Minibinder variants against a Rieske (2Fe-2S) protein

The target is a Rieske (2Fe-2S) protein from Halobacteria.

Target sequence: MSEYEVASVDDVDDGERVTIQLEGREISVFNLDGEYKAYNNWCAHQAGPACEGNVTGTTEVEYDRETTELELNYCREGEILNCPWHGWEYDLTSGECLSRQGVKLPEYPTEVRDGTIYVTL

Starting binder sequence: GREEFRRRLRELGRRVERLARAVQQAIRRFGEEEEIYRSAFFYYAALENAIRFYREERLDEEDMFNKFRSVYEDTLEDPVMAEALRRLQQ

The two are predicted to dock like this:
Amino acid sequence: MSEYEVASVDDVDDGERVTIQLEGREISVFNLDGEYKAYNNWCAHQAGPACEGNVTGTTEVEYDRETTELELNYCREGEILNCPWHGWEYDLTSGECLSRQGVKLPEYPTEVRDGTIYVTL
Amino acid sequence: GREEFRRRLRELGRRVERLARAVQQAIRRFGEEEEIYRSAFFYYAALENAIRFYREERLDEEDMFNKFRSVYEDTLEDPVMAEALRRLQQ
Repeated sequence: MSEYEVASVDDVDDGERVTIQLEGREISVFNLDGEYKAYNNWCAHQAGPACEGNVTGTTEVEYDRETTELELNYCREGEILNCPWHGWEYDLTSGECLSRQGVKLPEYPTEVRDGTIYVTL
Repeated sequence: GREEFRRRLRELGRRVERLARAVQQAIRRFGEEEEIYRSAFFYYAALENAIRFYREERLDEEDMFNKFRSVYEDTLEDPVMAEALRRLQQ
């Protein structure tokens, strides 16, 4: 495994990302409220550029079987990455695809040292 | 052109909205059948999310069209949903 210097924390504001090439892979590092998450720019759906997509929230539907009521909630603003090719949604906090169980963006370990972000492949 | 594309996007959005309501009704009528509930709930959430994105202009128009088409086709091609929607019309 190799560790790479990616950027200064000062260069990646909250809610922003930086994209780099490391070992033939395009990797995006997202700042999620001070936590840095690194993912491969590779959607499981036909290898689309997932990390070039918009970051939004998502809509959750709740059904109360006892009352038969449906509830629609927009939530998690800033946590959901939308692949631009087919709109697949990925949870940026975990890499998991919301629409396909067991599907994840490839994630890489990150570390911040002395104000510098490092990624390990 | 661009105006023709926007008209097609709006029309697809209306079809997605109608499908979302049909899936919602399938949940209300057949939701005690666990297999139907799980499929319908999943697709209802996906359809409503796409509608929300369109209304709030969260994606550019080409990405929005692709999202609508994908969720619409996925919903209708799911065997459990296709059967539930067929039953709804009986």

All structures and binding outcomes described here come from calculation, and none has been measured.

The first variant carries p.Lys67Ala, in helix 3 of the binder. Lys67 forms a salt bridge with target Glu89, hydrogen bonds to target Asn82 and the Gly87 backbone, and rests against that glycine. The calculation disfavors the variant relative to the start. No reliable bound arrangement is predicted with alanine, which suggests that the lysine's charge and hydrogen bonds help to locate the binder.

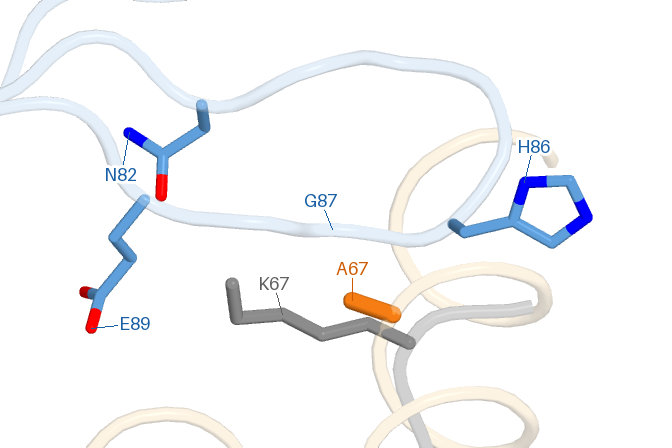
The p.Lys67Ala edit, with the old side chain in gray, the new one in orange, and target Asn82, His86, Gly87 and Glu89 in blue. Here and below, any dashes link polar atoms that lie close in one sampled model; only those that persist from model to model count as bonds in the text.

In helix 1, p.Arg28Trp replaces an arginine that has no consistent contact with the target. The calculation rates this variant about level with the start, which remains the running best. The tryptophan only grazes target Thr68, while binder Asn49 gains packing on target Thr58. A large ring probably adds little when so little of it meets the target.

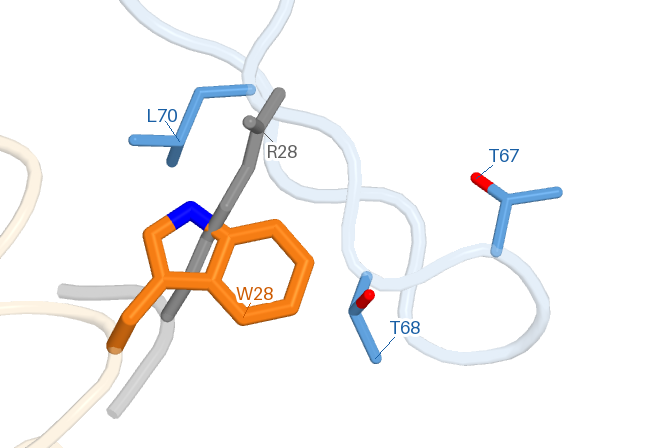
The p.Arg28Trp edit beside target Thr67, Thr68 and Leu70.

The next variant combines p.Gly31Ser, in the loop after helix 1, with p.Ala46Arg in helix 2. Gly31 brushes target Arg65, and Ala46 has no steady partner. The pair is strongly favored by the calculation and becomes the running best. Ser31 still only brushes Arg65, whereas Arg46 forms a salt bridge with target Glu89, hydrogen bonds to the Thr59 backbone and lies against Leu98. Elsewhere, binder Arg28 gains a hydrogen bond to the target Thr68 backbone, and binder Phe42 and Asn49 reach target Leu98 and Thr58, respectively. A second positive charge beside Glu89 is a plausible explanation, but neither edit is tested alone.

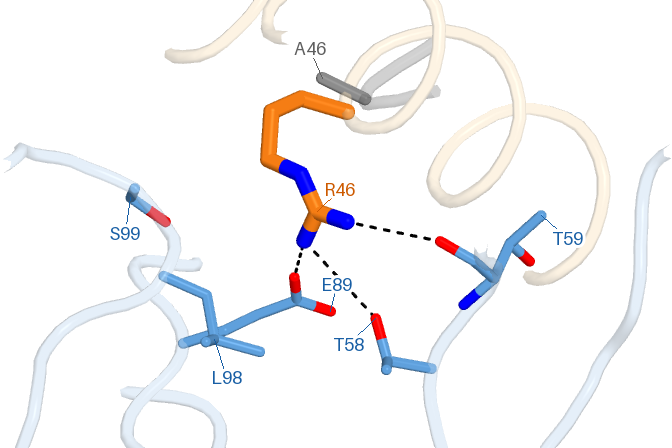
The p.Ala46Arg edit with target Thr58, Thr59, Glu89, Leu98 and Ser99.

Near the beginning of helix 2, p.Glu34Phe removes a glutamate that makes a salt bridge with target Arg65. The calculation strongly disfavors it, and it is dropped. The variant has no dependable predicted placement on the target. Losing the charge pair may matter, as may putting a bulky hydrophobic ring at a polar site, and this variant cannot separate the two.

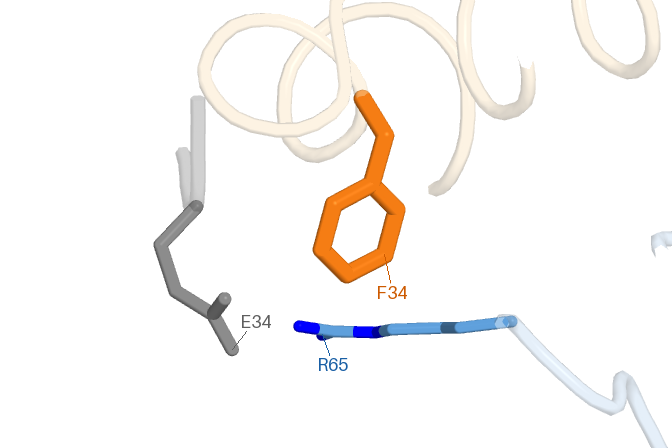
The p.Glu34Phe variant laid onto the earlier design's pose, with target Arg65.

Two edits come together next, p.Asn49Glu in helix 2 and p.Ser70Lys in helix 3. Asn49 sits against target Thr58 and Thr59, hydrogen bonding to Glu89 and to both the side chain and backbone of Thr59. Ser70 touches target His86 and hydrogen bonds to its backbone. This combination is disfavored, and neither edit is kept. Glu49 retains the threonine contacts but brings a negative charge close to Glu89. Lys70 lies along target His86, Gly87 and Trp88 without the serine's hydrogen bond. Among several other shifts, binder Lys67 loses its bond to the target Gly87 backbone. Charge repulsion is a likely cost, though either edit could contribute.

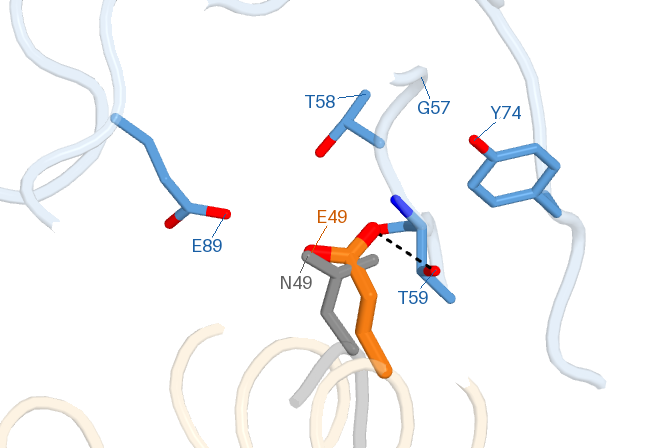
The p.Asn49Glu edit among target Gly57, Thr58, Thr59, Tyr74 and Glu89.

Back in helix 1, p.Gln24Ala shortens a side chain that leans on target Leu70. The calculation favors this variant, making it the running best. Ala24 hardly reaches Leu70, but binder Ile27 now packs against that leucine. Binder Arg28 settles against target Thr68, and the Ser31 backbone hydrogen bonds to target Arg65. The small, helix-friendly alanine may let its neighbors fit more closely. The salt bridge from binder Glu34 to Arg65 disappears here, so its loss alone probably does not explain the result for p.Glu34Phe.

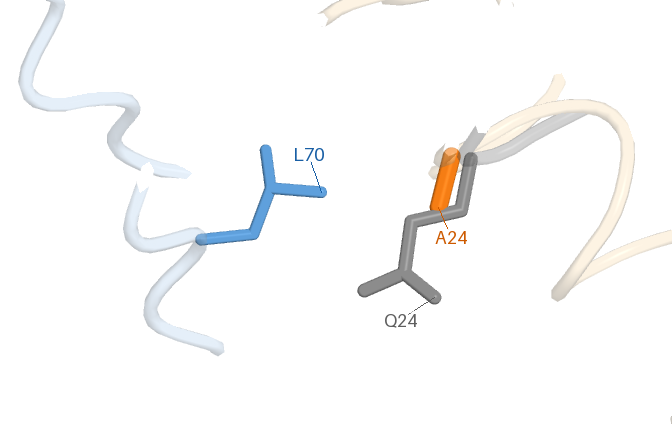
The p.Gln24Ala edit next to target Leu70.

The edit p.Glu48Arg reverses the charge of a helix 2 residue that lies against target Leu72. The computed outcome is essentially unchanged, so Glu48 stays. Arg48 touches the same leucine, while binder Tyr44 loses its contact with it. Both side chains presumably use their carbon stems here, which would make the charge at the tip unimportant.

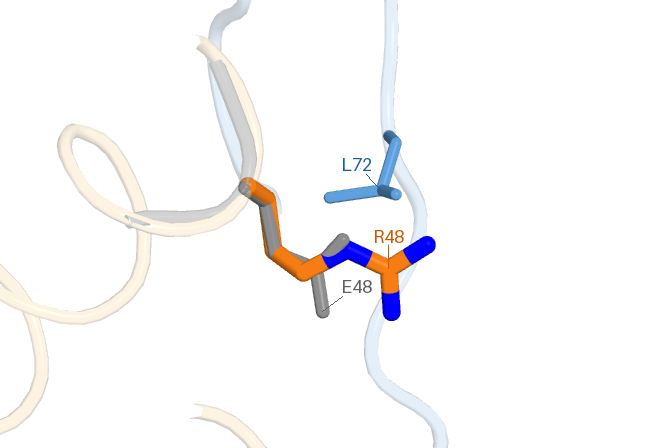
The p.Glu48Arg edit next to target Leu72.

Also in helix 2, p.Phe41Leu replaces a ring that contacts target Val61 and Tyr63. Leucine is favored by the calculation and is carried forward. Leu41 keeps only the Val61 contact, and binder Ala45 gains packing on the same valine. Farther away, binder Arg58 shifts its packing from target Tyr74 to Thr56, and binder Glu32 loses a salt bridge with target Arg65. A smaller hydrophobic side chain may allow the helix to sit more snugly along this target strand.

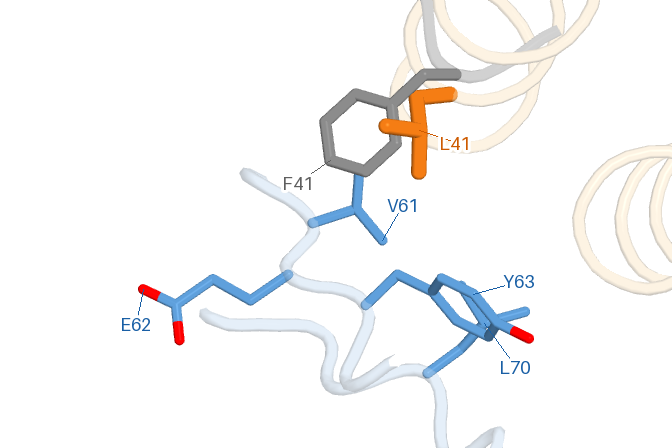
The p.Phe41Leu edit with target Val61, Glu62, Tyr63 and Leu70.

One helical turn earlier, p.Tyr37Ile changes a residue that rests on target Tyr63 and Arg65. The calculation shows no clear preference, and the running best stands. Ile37 makes only glancing contact with the two residues. Binder Leu41 picks up Tyr63 as binder Arg28 lets go of it, a rearrangement that may partly make up for the missing ring.

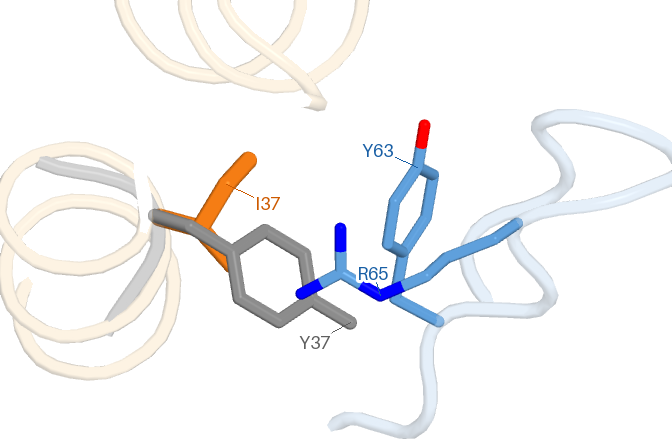
The p.Tyr37Ile edit beside target Tyr63 and Arg65.

At the same position, p.Tyr37Phe removes just the hydroxyl from the ring lying on target Tyr63 and Arg65. This variant is neither favored nor disfavored, and tyrosine is retained. Phe37 preserves both contacts, and binder Glu32 regains its salt bridge with Arg65. The hydroxyl appears to be dispensable.

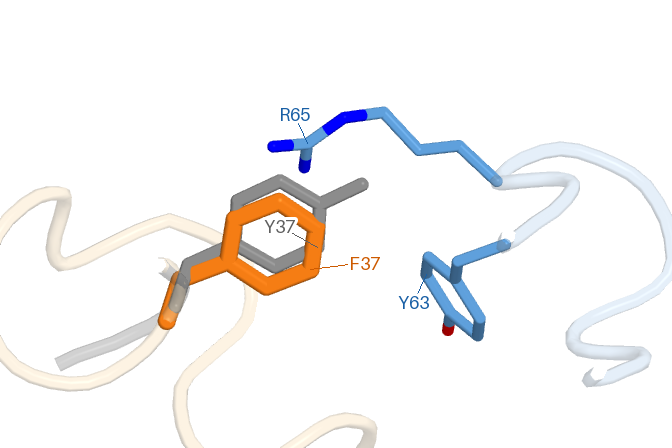
The p.Tyr37Phe edit beside target Tyr63 and Arg65.

Toward the far end of helix 2, p.Phe53Asn puts a small polar residue in place of a ring that touches target Thr56. The result is about even with the running best, and the edit is not adopted. Asn53 only skims target Thr56 and Asn82. Binder loop residues Arg58 and Leu59 gain packing on target Tyr74 and Asn82, respectively, perhaps balancing the loss.

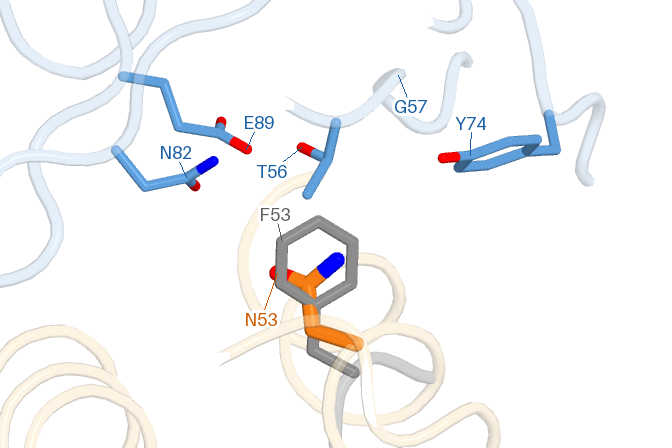
The p.Phe53Asn edit with target Thr56, Gly57, Tyr74, Asn82 and Glu89.

The neighboring edit p.Arg52Asn shortens an arginine that lies against target Tyr74. The calculation is indifferent, so Arg52 remains. Asn52 has only marginal contact with target Thr59 and Tyr74. Binder Arg58 moves onto Tyr74, giving up its packing on target Thr56 and its salt bridge with Glu77. One arginine may be standing in for the other on the tyrosine ring.

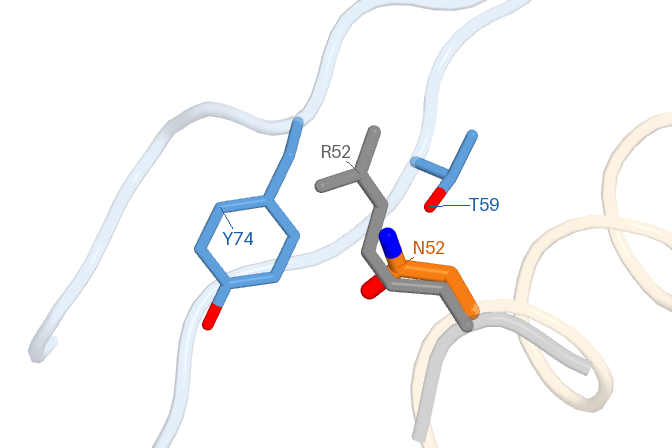
The p.Arg52Asn edit near target Thr59 and Tyr74.

In helix 1, p.Ile27Val trims one carbon from a side chain that spans target Tyr63 and Leu70. The variant comes out about level, and Ile27 is kept. Val27 holds on to Tyr63 but no longer reaches Leu70, suggesting that this one contact is not decisive by itself.

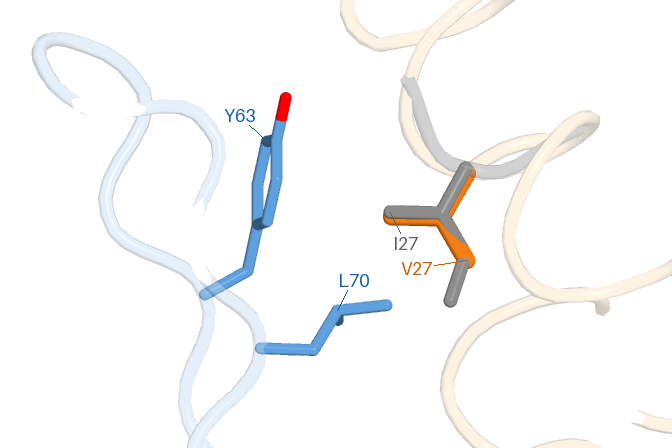
The p.Ile27Val edit with target Tyr63 and Leu70.

With p.Phe53Leu, the binder ring resting on target Thr56 gives way to a branched hydrophobic side chain. The calculation favors the variant, and it becomes the running best. Leu53 maintains the Thr56 contact, and binder Leu59 gains packing on target Asn82. Binder Phe42 loses touch with target Leu98, and binder Asn66 loses a hydrogen bond to the target Trp85 backbone. Asparagine at position 53 also brings Leu59 onto Asn82 but gives up most of the Thr56 contact, so leucine may succeed by making room while still covering the threonine.

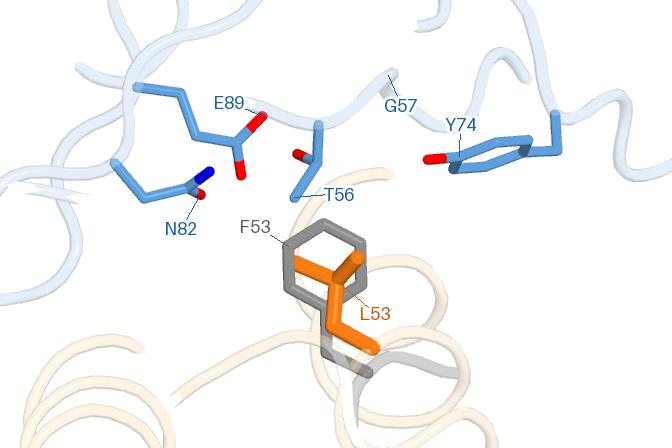
The p.Phe53Leu edit with target Thr56, Gly57, Tyr74, Asn82 and Glu89.

The edit p.Arg28Ile revisits a helix 1 arginine that by now lies on target Tyr63 and hydrogen bonds to the Thr68 backbone. It makes no appreciable difference to the calculation and is left out. Ile28 keeps the Tyr63 contact without the hydrogen bond, which therefore seems to contribute little.

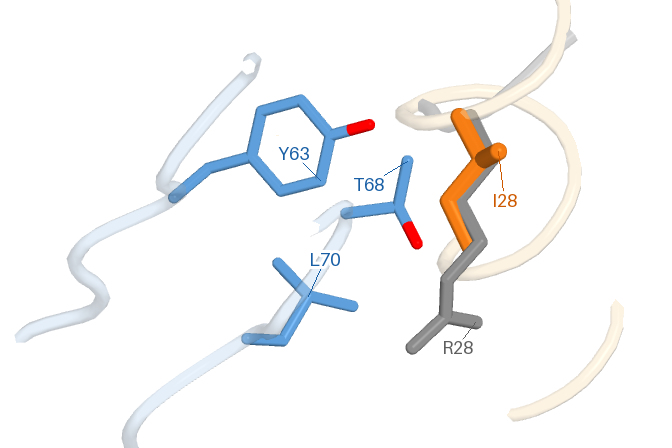
The p.Arg28Ile edit among target Tyr63, Thr68 and Leu70.

In p.Tyr37Leu, leucine takes the place of the helix 2 ring that contacts target Tyr63 and Arg65. The calculation rates the two designs about equally, and Tyr37 stays. Leu37 scarcely meets either residue. Binder Ser31 replaces Arg28 against Tyr63, and binder Leu41 gains packing on target Val61. Taken with the isoleucine and phenylalanine variants, this suggests that position 37 accepts a range of hydrophobic shapes.

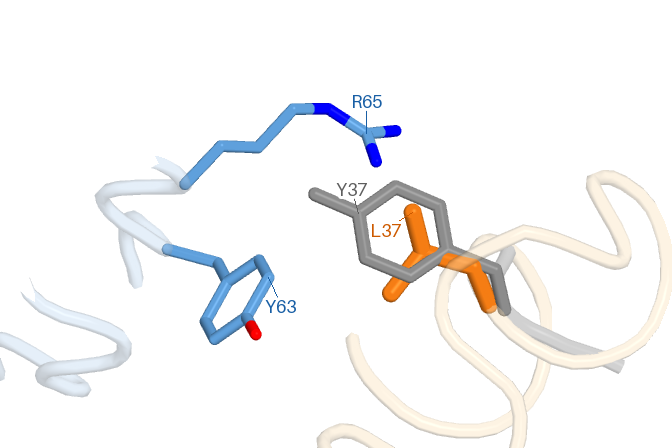
The p.Tyr37Leu edit beside target Tyr63 and Arg65.

The edit p.Asn49Asp swaps an amide for an acid of nearly the same shape, at the helix 2 residue that touches target Thr58 and hydrogen bonds to Thr59 and Glu89. It is disfavored by the calculation and is not kept. Asp49 preserves the threonine contacts, but the bond to Glu89 becomes a close approach of two negative charges, and binder Lys67 loses its salt bridge to that glutamate. This single edit supports the repulsion inferred for p.Asn49Glu.

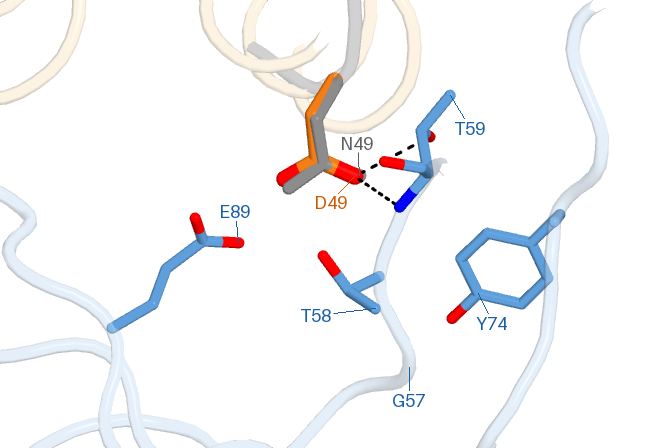
The p.Asn49Asp edit among target Gly57, Thr58, Thr59, Tyr74 and Glu89.

In helix 3, p.Lys67Tyr replaces the lysine that pairs with target Glu89 and hydrogen bonds to Asn82 and the Gly87 backbone. The calculation disfavors it, leaving the running best in place. Tyr67 lies on Gly87 and hydrogen bonds to Glu89, and binder Arg58 gains a bond to the target Val55 backbone. A neutral hydroxyl apparently cannot replace a charged group that serves three partners.

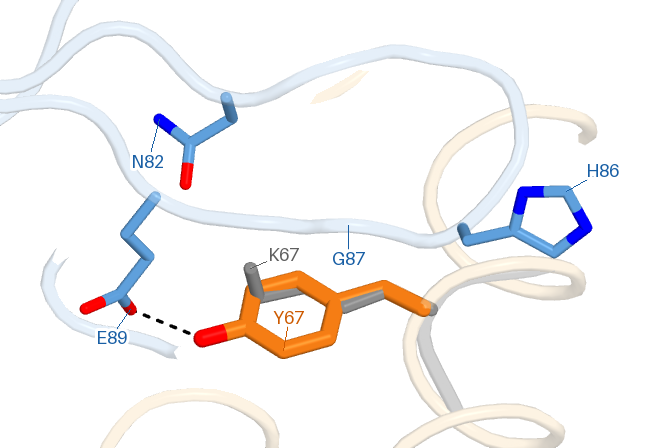
The p.Lys67Tyr edit with target Asn82, His86, Gly87 and Glu89.

The best design overall carries p.Gln24Ala, p.Gly31Ser, p.Phe41Leu, p.Ala46Arg and p.Phe53Leu. The calculation strongly favors it over the start and predicts its interface with confidence.

Final binder sequence: GREEFRRRLRELGRRVERLARAVAQAIRRFSEEEEIYRSALFYYARLENAIRLYREERLDEEDMFNKFRSVYEDTLEDPVMAEALRRLQQ

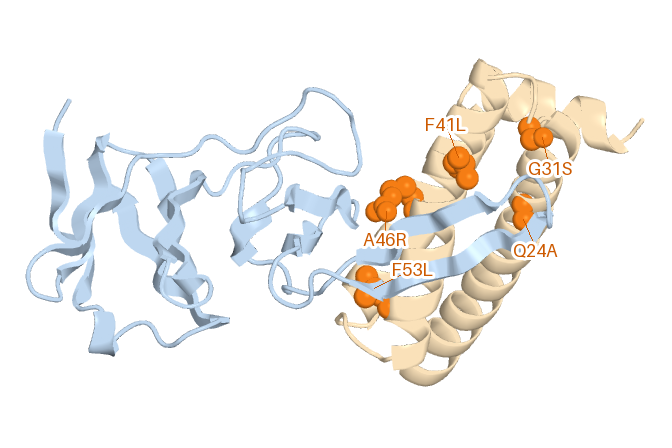
The whole final complex, with the target in pale blue, the binder in pale orange and the side chains that differ from the start as orange spheres.

The predictions favor a binder that surrounds target Glu89 with positive charges and hydrogen bond donors. Binder Lys67 and Asn49 have the clearest support, since every variant that replaces either is disfavored. Arg46 joins them and also bonds to target Thr58 and the Thr59 backbone, although its predicted benefit is seen only together with Ser31.

Along the target strands that carry Val61, Tyr63, Leu70 and Leu72, the modelled packing comes largely from binder Ile27, Arg28, Tyr37, Tyr44, Ala45 and Glu48. The predictions prefer modest nonpolar side chains beside these, with alanine at binder position 24 and leucine at 41, and likewise leucine at 53 against target Thr56. Binder positions 27, 28, 37, 48 and 52 tolerate the replacements tried without gaining from them. The predictions argue against an acid at position 49, against giving up the lysine at 67, and against phenylalanine in place of Glu34.